Designing an antibody against a bacterial diacylglycerol kinase

A tryptophan on a strand of the target, a Bacillales protein annotated as diacylglycerol kinase, marks a site it shares with tyrosines, leucines and many acidic residues. The structures and binding effects described here may be plausible, but all are predictions, not measurements.

Target sequence: MNKERNIILYIGTSIDGFIANTDGTLEWLESTEVEGDPGYESLLERIDTVVMGKRTYDVIRGFDMNYPYSEYESYVFSKSVSGSDEYASFINEDIKTFIKNIKQKPGKDIWLIGGGNVAHEFFKENLIDEFQLAISPIILGKGIPLYIGGDDITLKYTLTKVEKLGQLAMLHYIKK

Starting antibody Fv: VH: QVQLQESGPGLVKPSQTLSLTCTVSAYSVTPQIRDNWIRQHPGKGLEWIGYIYYNGLKSYNPSLKSRVTISRDTSKNQFSLKLSSVTAADTAVYYCARVDQIRKKNSWGQGTTLTVSS VL: DIQMTQSPSSLSASVGDRVTITCRASQNVESRLAWYQQKPGKVPKPLIYSASTLQSGVPSRFSGSGSGTDFTLTISSLQPEDVATYFCHQYYNTPFTFGAGTKLELK

Co-folded model of the target and the binder:
Amino acid sequence: MNKERNIILYIGTSIDGFIANTDGTLEWLESTEVEGDPGYESLLERIDTVVMGKRTYDVIRGFDMNYPYSEYESYVFSKSVSGSDEYASFINEDIKTFIKNIKQKPGKDIWLIGGGNVAHEFFKENLIDEFQLAISPIILGKGIPLYIGGDDITLKYTLTKVEKLGQLAMLHYIKK
Amino acid sequence: QVQLQESGPGLVKPSQTLSLTCTVSAYSVTPQIRDNWIRQHPGKGLEWIGYIYYNGLKSYNPSLKSRVTISRDTSKNQFSLKLSSVTAADTAVYYCARVDQIRKKNSWGQGTTLTVSS
Amino acid sequence: DIQMTQSPSSLSASVGDRVTITCRASQNVESRLAWYQQKPGKVPKPLIYSASTLQSGVPSRFSGSGSGTDFTLTISSLQPEDVATYFCHQYYNTPFTFGAGTKLELK
Repeated sequence: MNKERNIILYIGTSIDGFIANTDGTLEWLESTEVEGDPGYESLLERIDTVVMGKRTYDVIRGFDMNYPYSEYESYVFSKSVSGSDEYASFINEDIKTFIKNIKQKPGKDIWLIGGGNVAHEFFKENLIDEFQLAISPIILGKGIPLYIGGDDITLKYTLTKVEKLGQLAMLHYIKK
Repeated sequence: QVQLQESGPGLVKPSQTLSLTCTVSAYSVTPQIRDNWIRQHPGKGLEWIGYIYYNGLKSYNPSLKSRVTISRDTSKNQFSLKLSSVTAADTAVYYCARVDQIRKKNSWGQGTTLTVSS
Repeated sequence: DIQMTQSPSSLSASVGDRVTITCRASQNVESRLAWYQQKPGKVPKPLIYSASTLQSGVPSRFSGSGSGTDFTLTISSLQPEDVATYFCHQYYNTPFTFGAGTKLELK
């Protein structure tokens, strides 16, 4: 396809806006009962490329199994590493410049896997085209925020879809 | 290839809680893995009981929801089923199954027979 | 709940025959449809996912087609080892559900 590719963020939060406990764990999701599939099947059909931060890549590479995204193009943002390994290209350049370049290439959509620091940079540079937010019915009180804050910016989106999937609220936004 | 093995008591009395464990040869649960329990009643079709996603999200068959709990212990490479207040209607072969949505793999255990009898 | 209706409930065929089994969902399941094979005393074996994609290691004589509500499993040339019960399974919405099965026997 030759259409400009979308950057898709699919992410879950607590009601009060945290994506994980301070230590990065997600045990609080075990109390959230869902119905259906929480959107992964349709997301995986729409993409051919994943992007992520180096810390997230290292966690995934630490699994004692084959790299899960080997059928996808993988780009890993890092300030200290460049080049590539057998699965991923390491990107040590300005995120906005890189994203502009890959969106001009032919292909399917691009999934921003995370983590929190990389997602913050994507929000800050207004690079998220589609934002799928899964809200669990839990107040965490503290943790890793969806948006770290402190910047003088306002990002606007159009709400396109709302779904109740059991106890999970799914919100779909597109960039204005 | 991931291998799964169910274990459990084989025989329970009515009103007791069934507890089953699935041991998974694959070391870690990874993103987009969905671990399932399914049962098959004697001479009948298959009934999905519920799942637990890699991140802890759970879903249960509404017909069993009030009596079922699915949990995971990653330190033991296990996920478990508890079904409370069993009756003769819960007699079945119980299967665990792992669906890997990214790698497109669907792996089942060999099944374990549960009989509910006084 | 999405009900899965299989037809026929049983079927007799000869080695080499083309065999067709159908499955109808009570609601649109897109292509979130799987087929399983179960031999007596054995665990169900996945054959097809996404309506038409063969699982790894499944013989090419098996094929699946359809989308939405109507689905077909085809065995192009029946072999003796294909004697089994076949189930369709939707994984579009929970509770995930199975058809009642089609028992395939040799004439």

Numbering is sequential along each chain. Antibody residues are marked heavy-chain or light-chain, and all others belong to the target. Each candidate is made from, and compared with, the best design so far, the incumbent.

What happens with heavy-chain P31E + R34K and light-chain Y92L? The proline rests on Phe63, while the arginine and tyrosine graze Asp37, the arginine also Glu41. The candidate underperforms in silico. The antibody docks differently, with the lysine hydrogen-bonding to Asn66 and the glutamate finding no steady partner, so blame is hard to assign.

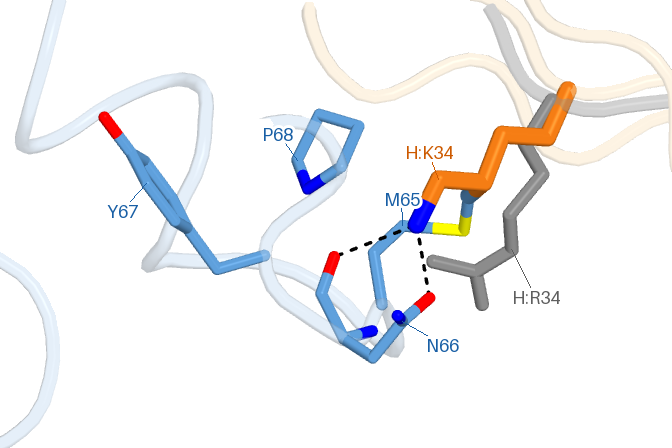
Heavy-chain R34K near Met65, Asn66 and Pro68, with the old binder overlaid on the new pose; old side chains are gray, new ones orange and target residues blue. Here and below, any dashes link polar atoms that lie close in one sampled model; some don't hold up in repeat predictions, and the text doesn't count them.

How does heavy-chain Y54E + I102V + K104R fare? The tyrosine packs and hydrogen-bonds with Tyr40, the isoleucine lies against Leu44, Pro68 and Tyr69, and the lysine brushes Glu41. Predicted affinity increases greatly, making this the incumbent. The valine keeps the same hydrophobic partners, the glutamate has no steady contact, and the arginine forms a salt bridge with Glu41. That charge pairing is a plausible contributor, though the substitutions are not tested separately.

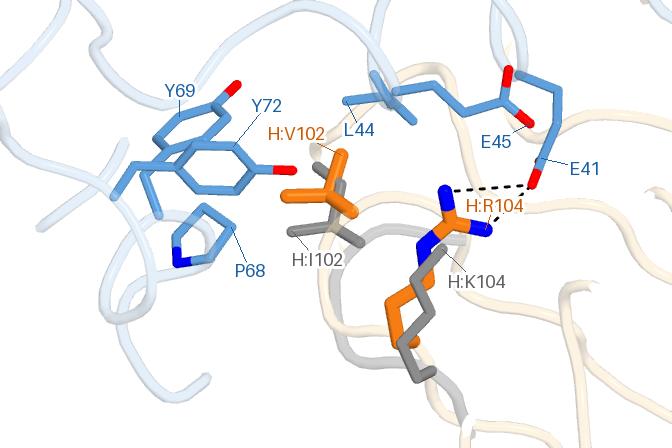
Heavy-chain I102V + K104R with Glu41, Leu44, Pro68 and Tyr69.

What about heavy-chain P31M + N106E with light-chain Y92G? The proline now skims Tyr40, the asparagine has no steady contact, and the tyrosine grazes Gly36 and Asp37. This candidate underperforms badly in silico. None of the new residues holds the target, heavy-chain Arg104 loses Glu41, and light-chain Asn93 loses its hydrogen bond to the Gly36 backbone.

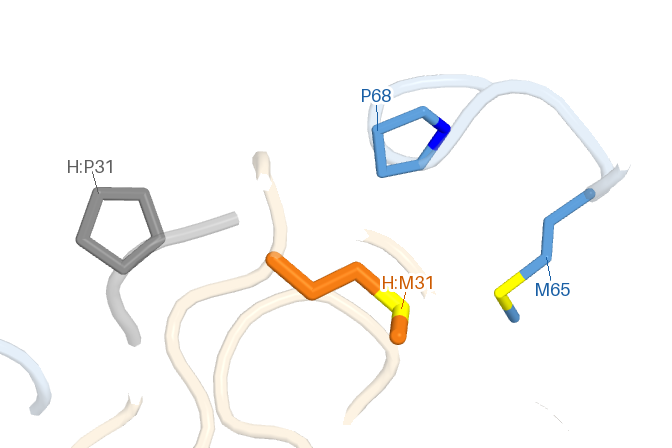
Heavy-chain P31M with Met65 and Pro68, the old binder overlaid on the new pose.

Does heavy-chain P31M with light-chain V29I + Y92G behave differently? The valine has no steady contact, and the other two make the same glancing ones. Again predicted affinity decreases sharply. The methionine only skims Tyr40, and the same two bonds disappear. A flexible glycine may loosen light-chain CDR3, but both candidates also share the methionine.

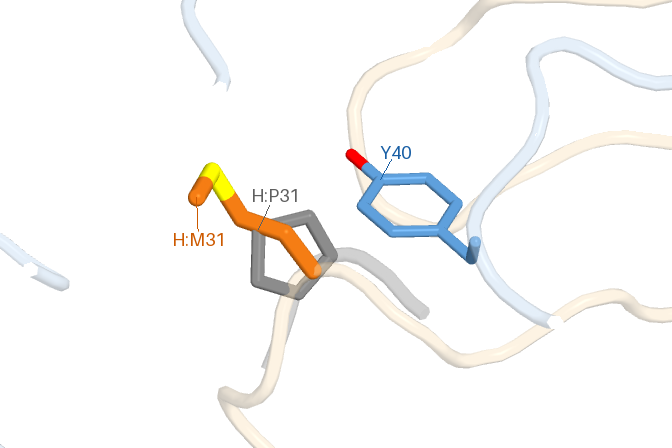
Heavy-chain P31M beside Tyr40.

What comes of heavy-chain A26F + V102W? The alanine touches Met65, and the valine sits against Leu44, Pro68 and Tyr69. The pair underperforms by a wide margin in silico. No reliable binding arrangement emerges, so crowding by the larger rings is only a guess.

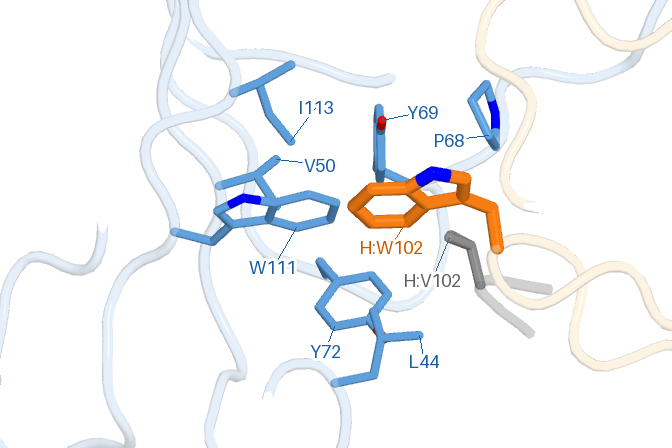
Heavy-chain V102W, overlaid on the earlier pose, among Leu44, Pro68, Tyr69 and Trp111.

How does CDR2 respond to heavy-chain Y51V + N55W + Y60N? The first tyrosine touches Val34 and hydrogen-bonds to the Gly36 backbone, the asparagine touches Leu29 and bonds to Tyr40, and the second tyrosine brushes Glu33. A large decrease in predicted affinity follows. Tryptophan keeps the asparagine's partners and adds Leu26, but valine loses contact, and heavy-chain Tyr53 loses its bond to Asp37. The lost polar anchors may outweigh the added packing.

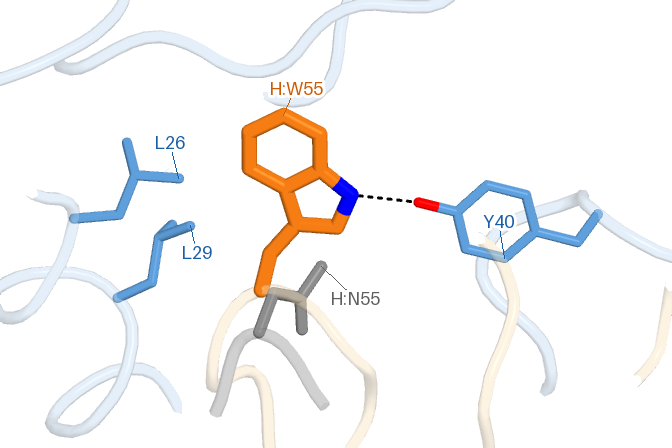
Heavy-chain N55W with Leu26, Leu29 and Tyr40.

And heavy-chain P31K + N55F + L57I? The proline skims Tyr40, the asparagine bonds to it, and the leucine nestles among Leu29, Thr32, Val34 and Pro38. In silico, the candidate greatly underperforms. The antibody repositions, with lysine on Leu26, phenylalanine by Tyr10, Tyr40 and Trp111, and isoleucine over at Leu44, Pro68 and Tyr69. The original CDR2 fit may depend on side-chain shape and hydrogen bonding as well as hydrophobicity.

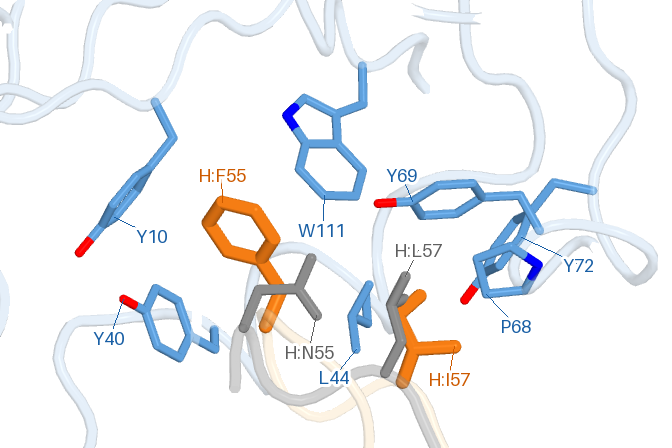
Heavy-chain N55F + L57I with Tyr40, Leu44, Tyr69 and Trp111, the old binder overlaid on the new pose.

Where does heavy-chain P31M + D35N lead? The proline hardly reaches Tyr40, and the aspartate has no steady contact. Predicted affinity increases, and the candidate becomes the incumbent. Methionine packs against Leu26, and heavy-chain Lys58 gains a backbone hydrogen bond with Thr32, although some Val34 packing goes. The asparagine makes no steady contact, but removing a negative charge may suit this acidic site. Since methionine is tolerated here, suspicion for its earlier setbacks shifts toward light-chain Y92G.

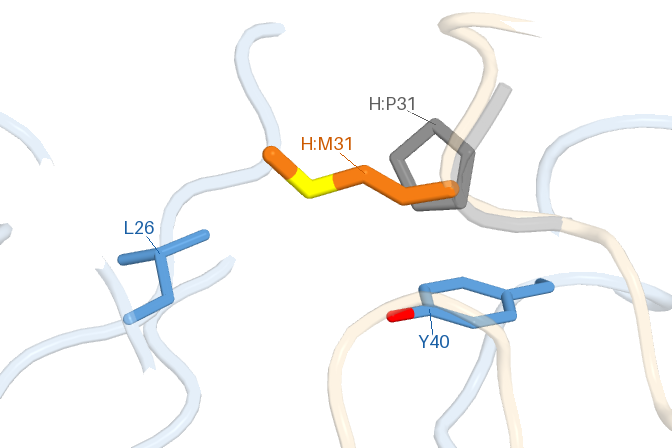
Heavy-chain P31M with Leu26 and Tyr40.

What does heavy-chain Y27F + L57T do? The tyrosine leans on Phe63, and the leucine covers Leu29, Thr32, Val34 and Pro38. It underperforms markedly in silico. Phenylalanine merely brushes Phe63 and Asp64, and threonine retains only Leu29 and Val34. The shorter, more polar side chain probably leaves that surface underfilled.

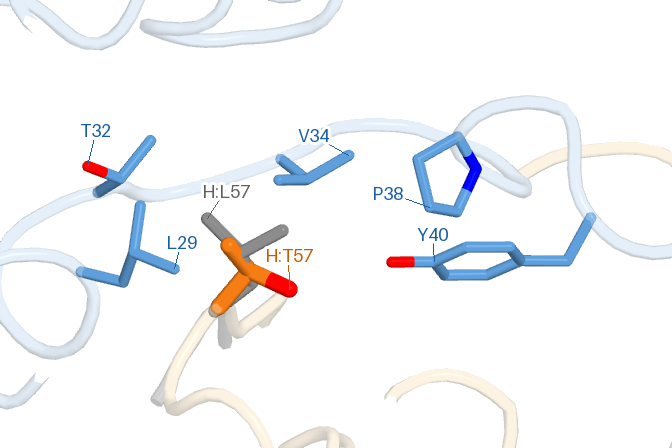
Heavy-chain L57T with Leu29, Thr32, Val34 and Pro38.

How about heavy-chain Y27L + Q101I? The tyrosine packs against Phe63, and the glutamine hydrogen-bonds to Asp37 and Glu41. Predicted affinity decreases. Leucine still reaches Phe63, while isoleucine lies against Glu41 and Leu44. It cannot donate side-chain hydrogen bonds, a likely cost beside carboxylates, even though heavy-chain Arg34 gains a salt bridge to Glu41.

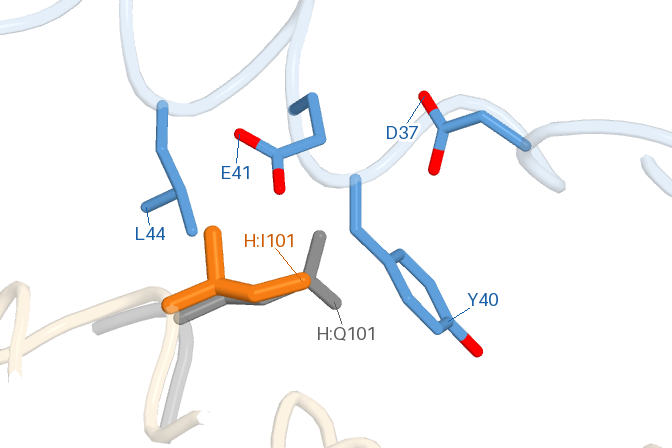
Heavy-chain Q101I with Asp37, Glu41 and Leu44.

What follows from heavy-chain S28G + Y60A + R104P? The serine has no steady contact, the tyrosine grazes Glu33, and the arginine pairs with Glu41. The decrease in predicted affinity is steep. The pose changes, and none of the replacements holds the target. Proline removes the charge and constrains the backbone, either of which could unsettle CDR3.

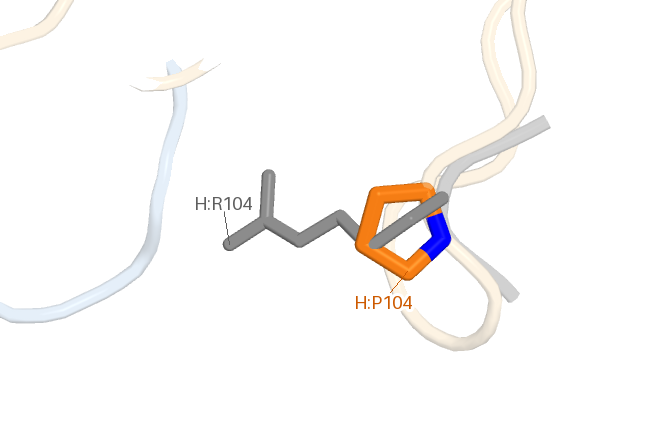
Heavy-chain R104P, the old binder overlaid on the new pose, with no target residue close enough to draw.

How does heavy-chain Q32M + V102Y + R103F compare? The glutamine lies against Tyr40, Leu44 and Trp111, the valine against Leu44, Pro68 and Tyr69, and the arginine touches Pro68 and bonds to the Asn66 backbone. It heavily underperforms the incumbent in silico. Methionine keeps its partners, but the pose shifts, tyrosine reaches Val50, Tyr72 and Trp111, and phenylalanine packs on Tyr67 and Pro68 without the hydrogen bond. The rings may be displacing the loop.

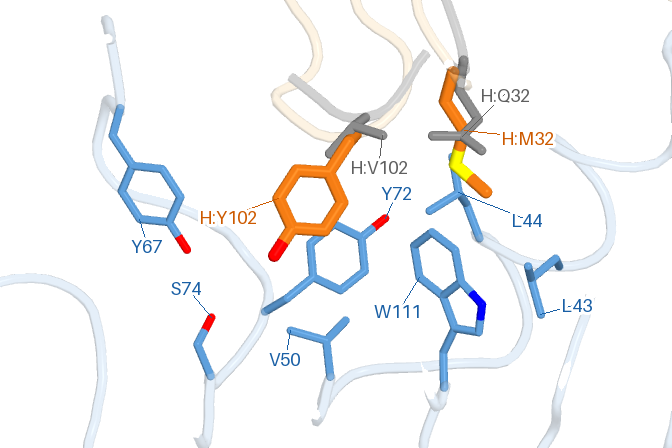
Heavy-chain Q32M + V102Y with Leu44, Val50, Tyr72 and Trp111.

What of heavy-chain K58H + Q101Y + V102F? The lysine bonds to the backbone of Glu30, Thr32 and Val34, the glutamine to Asp37 and Glu41, and the valine occupies its hydrophobic patch. Predicted affinity decreases substantially. Histidine touches Glu33 but keeps only the Val34 bond, tyrosine packs without the glutamine's bonds, and phenylalanine extends to Tyr72 and Trp111. Heavy-chain Arg104 also loses Glu41, suggesting that added bulk is a poor trade for polar contacts.

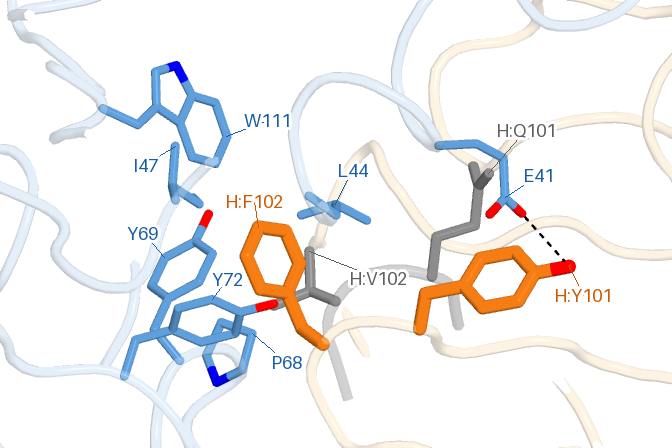
Heavy-chain Q101Y + V102F with Glu41, Leu44, Tyr72 and Trp111.

And what does heavy-chain Y60A + Q101L + V102S bring? The tyrosine brushes Glu33, the glutamine bonds to Asp37 and Glu41, and the valine meets Leu44, Pro68 and Tyr69. The candidate underperforms severely in silico. Alanine makes no steady contact, leucine packs against Tyr40, Glu41 and Leu44, and serine bonds to the Pro68 backbone. Heavy-chain Arg104 again loses Glu41. The chemistry seems reversed, with a hydrocarbon facing acids and a hydroxyl on the hydrophobic patch.

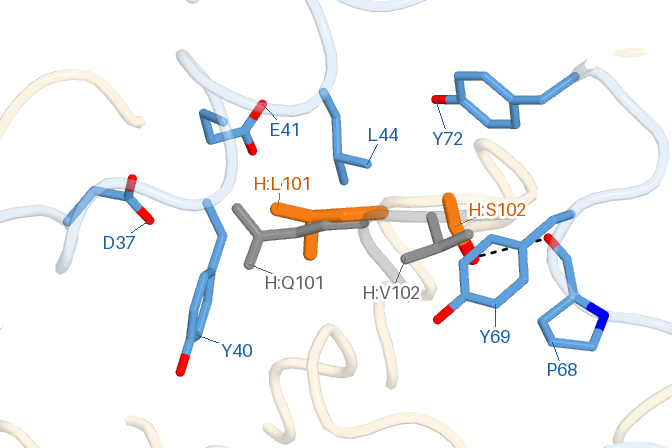
Heavy-chain Q101L + V102S with Asp37, Glu41, Leu44 and Pro68.

The best design therefore carries heavy-chain P31M + D35N + Y54E + I102V + K104R. It far outperforms the start in silico, with a confidently modelled interface.

Final sequence: VH: QVQLQESGPGLVKPSQTLSLTCTVSAYSVTMQIRNNWIRQHPGKGLEWIGYIYENGLKSYNPSLKSRVTISRDTSKNQFSLKLSSVTAADTAVYYCARVDQVRRKNSWGQGTTLTVSS VL: DIQMTQSPSSLSASVGDRVTITCRASQNVESRLAWYQQKPGKVPKPLIYSASTLQSGVPSRFSGSGSGTDFTLTISSLQPEDVATYFCHQYYNTPFTFGAGTKLELK

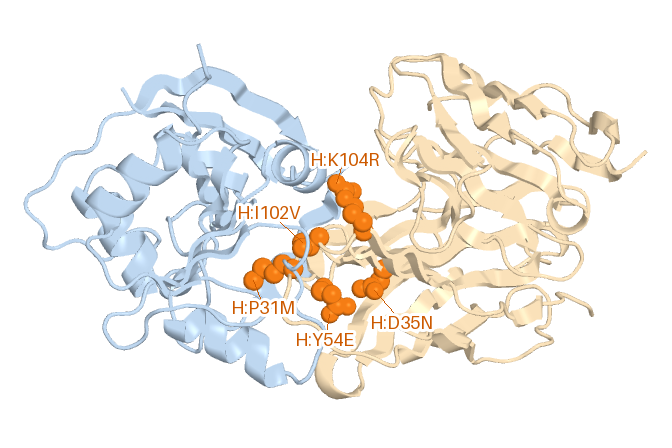
The final complex, with the target pale blue, the binder pale orange and the substituted side chains as orange spheres.

The predictions favor positive charges and hydrogen-bond donors facing this target's acids: heavy-chain Arg34 and Tyr53 at Asp37, heavy-chain Arg104 at Glu41, heavy-chain Gln101 bridging both, and light-chain Arg32 at Glu45. They favor fitted aliphatic side chains nearby: heavy-chain Val102 on Leu44, Pro68 and Tyr69, heavy-chain Leu57 between Leu29 and Pro38, and heavy-chain Met31 on Leu26. Heavy-chain Tyr27 covers Phe63, heavy-chain Gln32 meets Trp111, and heavy-chain Tyr51 and Lys58 hold the target's backbone between Glu30 and Gly36.

Although no substitution is tested alone, the predictions argue against aromatics or serine at heavy-chain 102, hydrophobic replacements at heavy-chain 101, large rings at heavy-chain 55, proline at heavy-chain 104 and glycine at light-chain 92.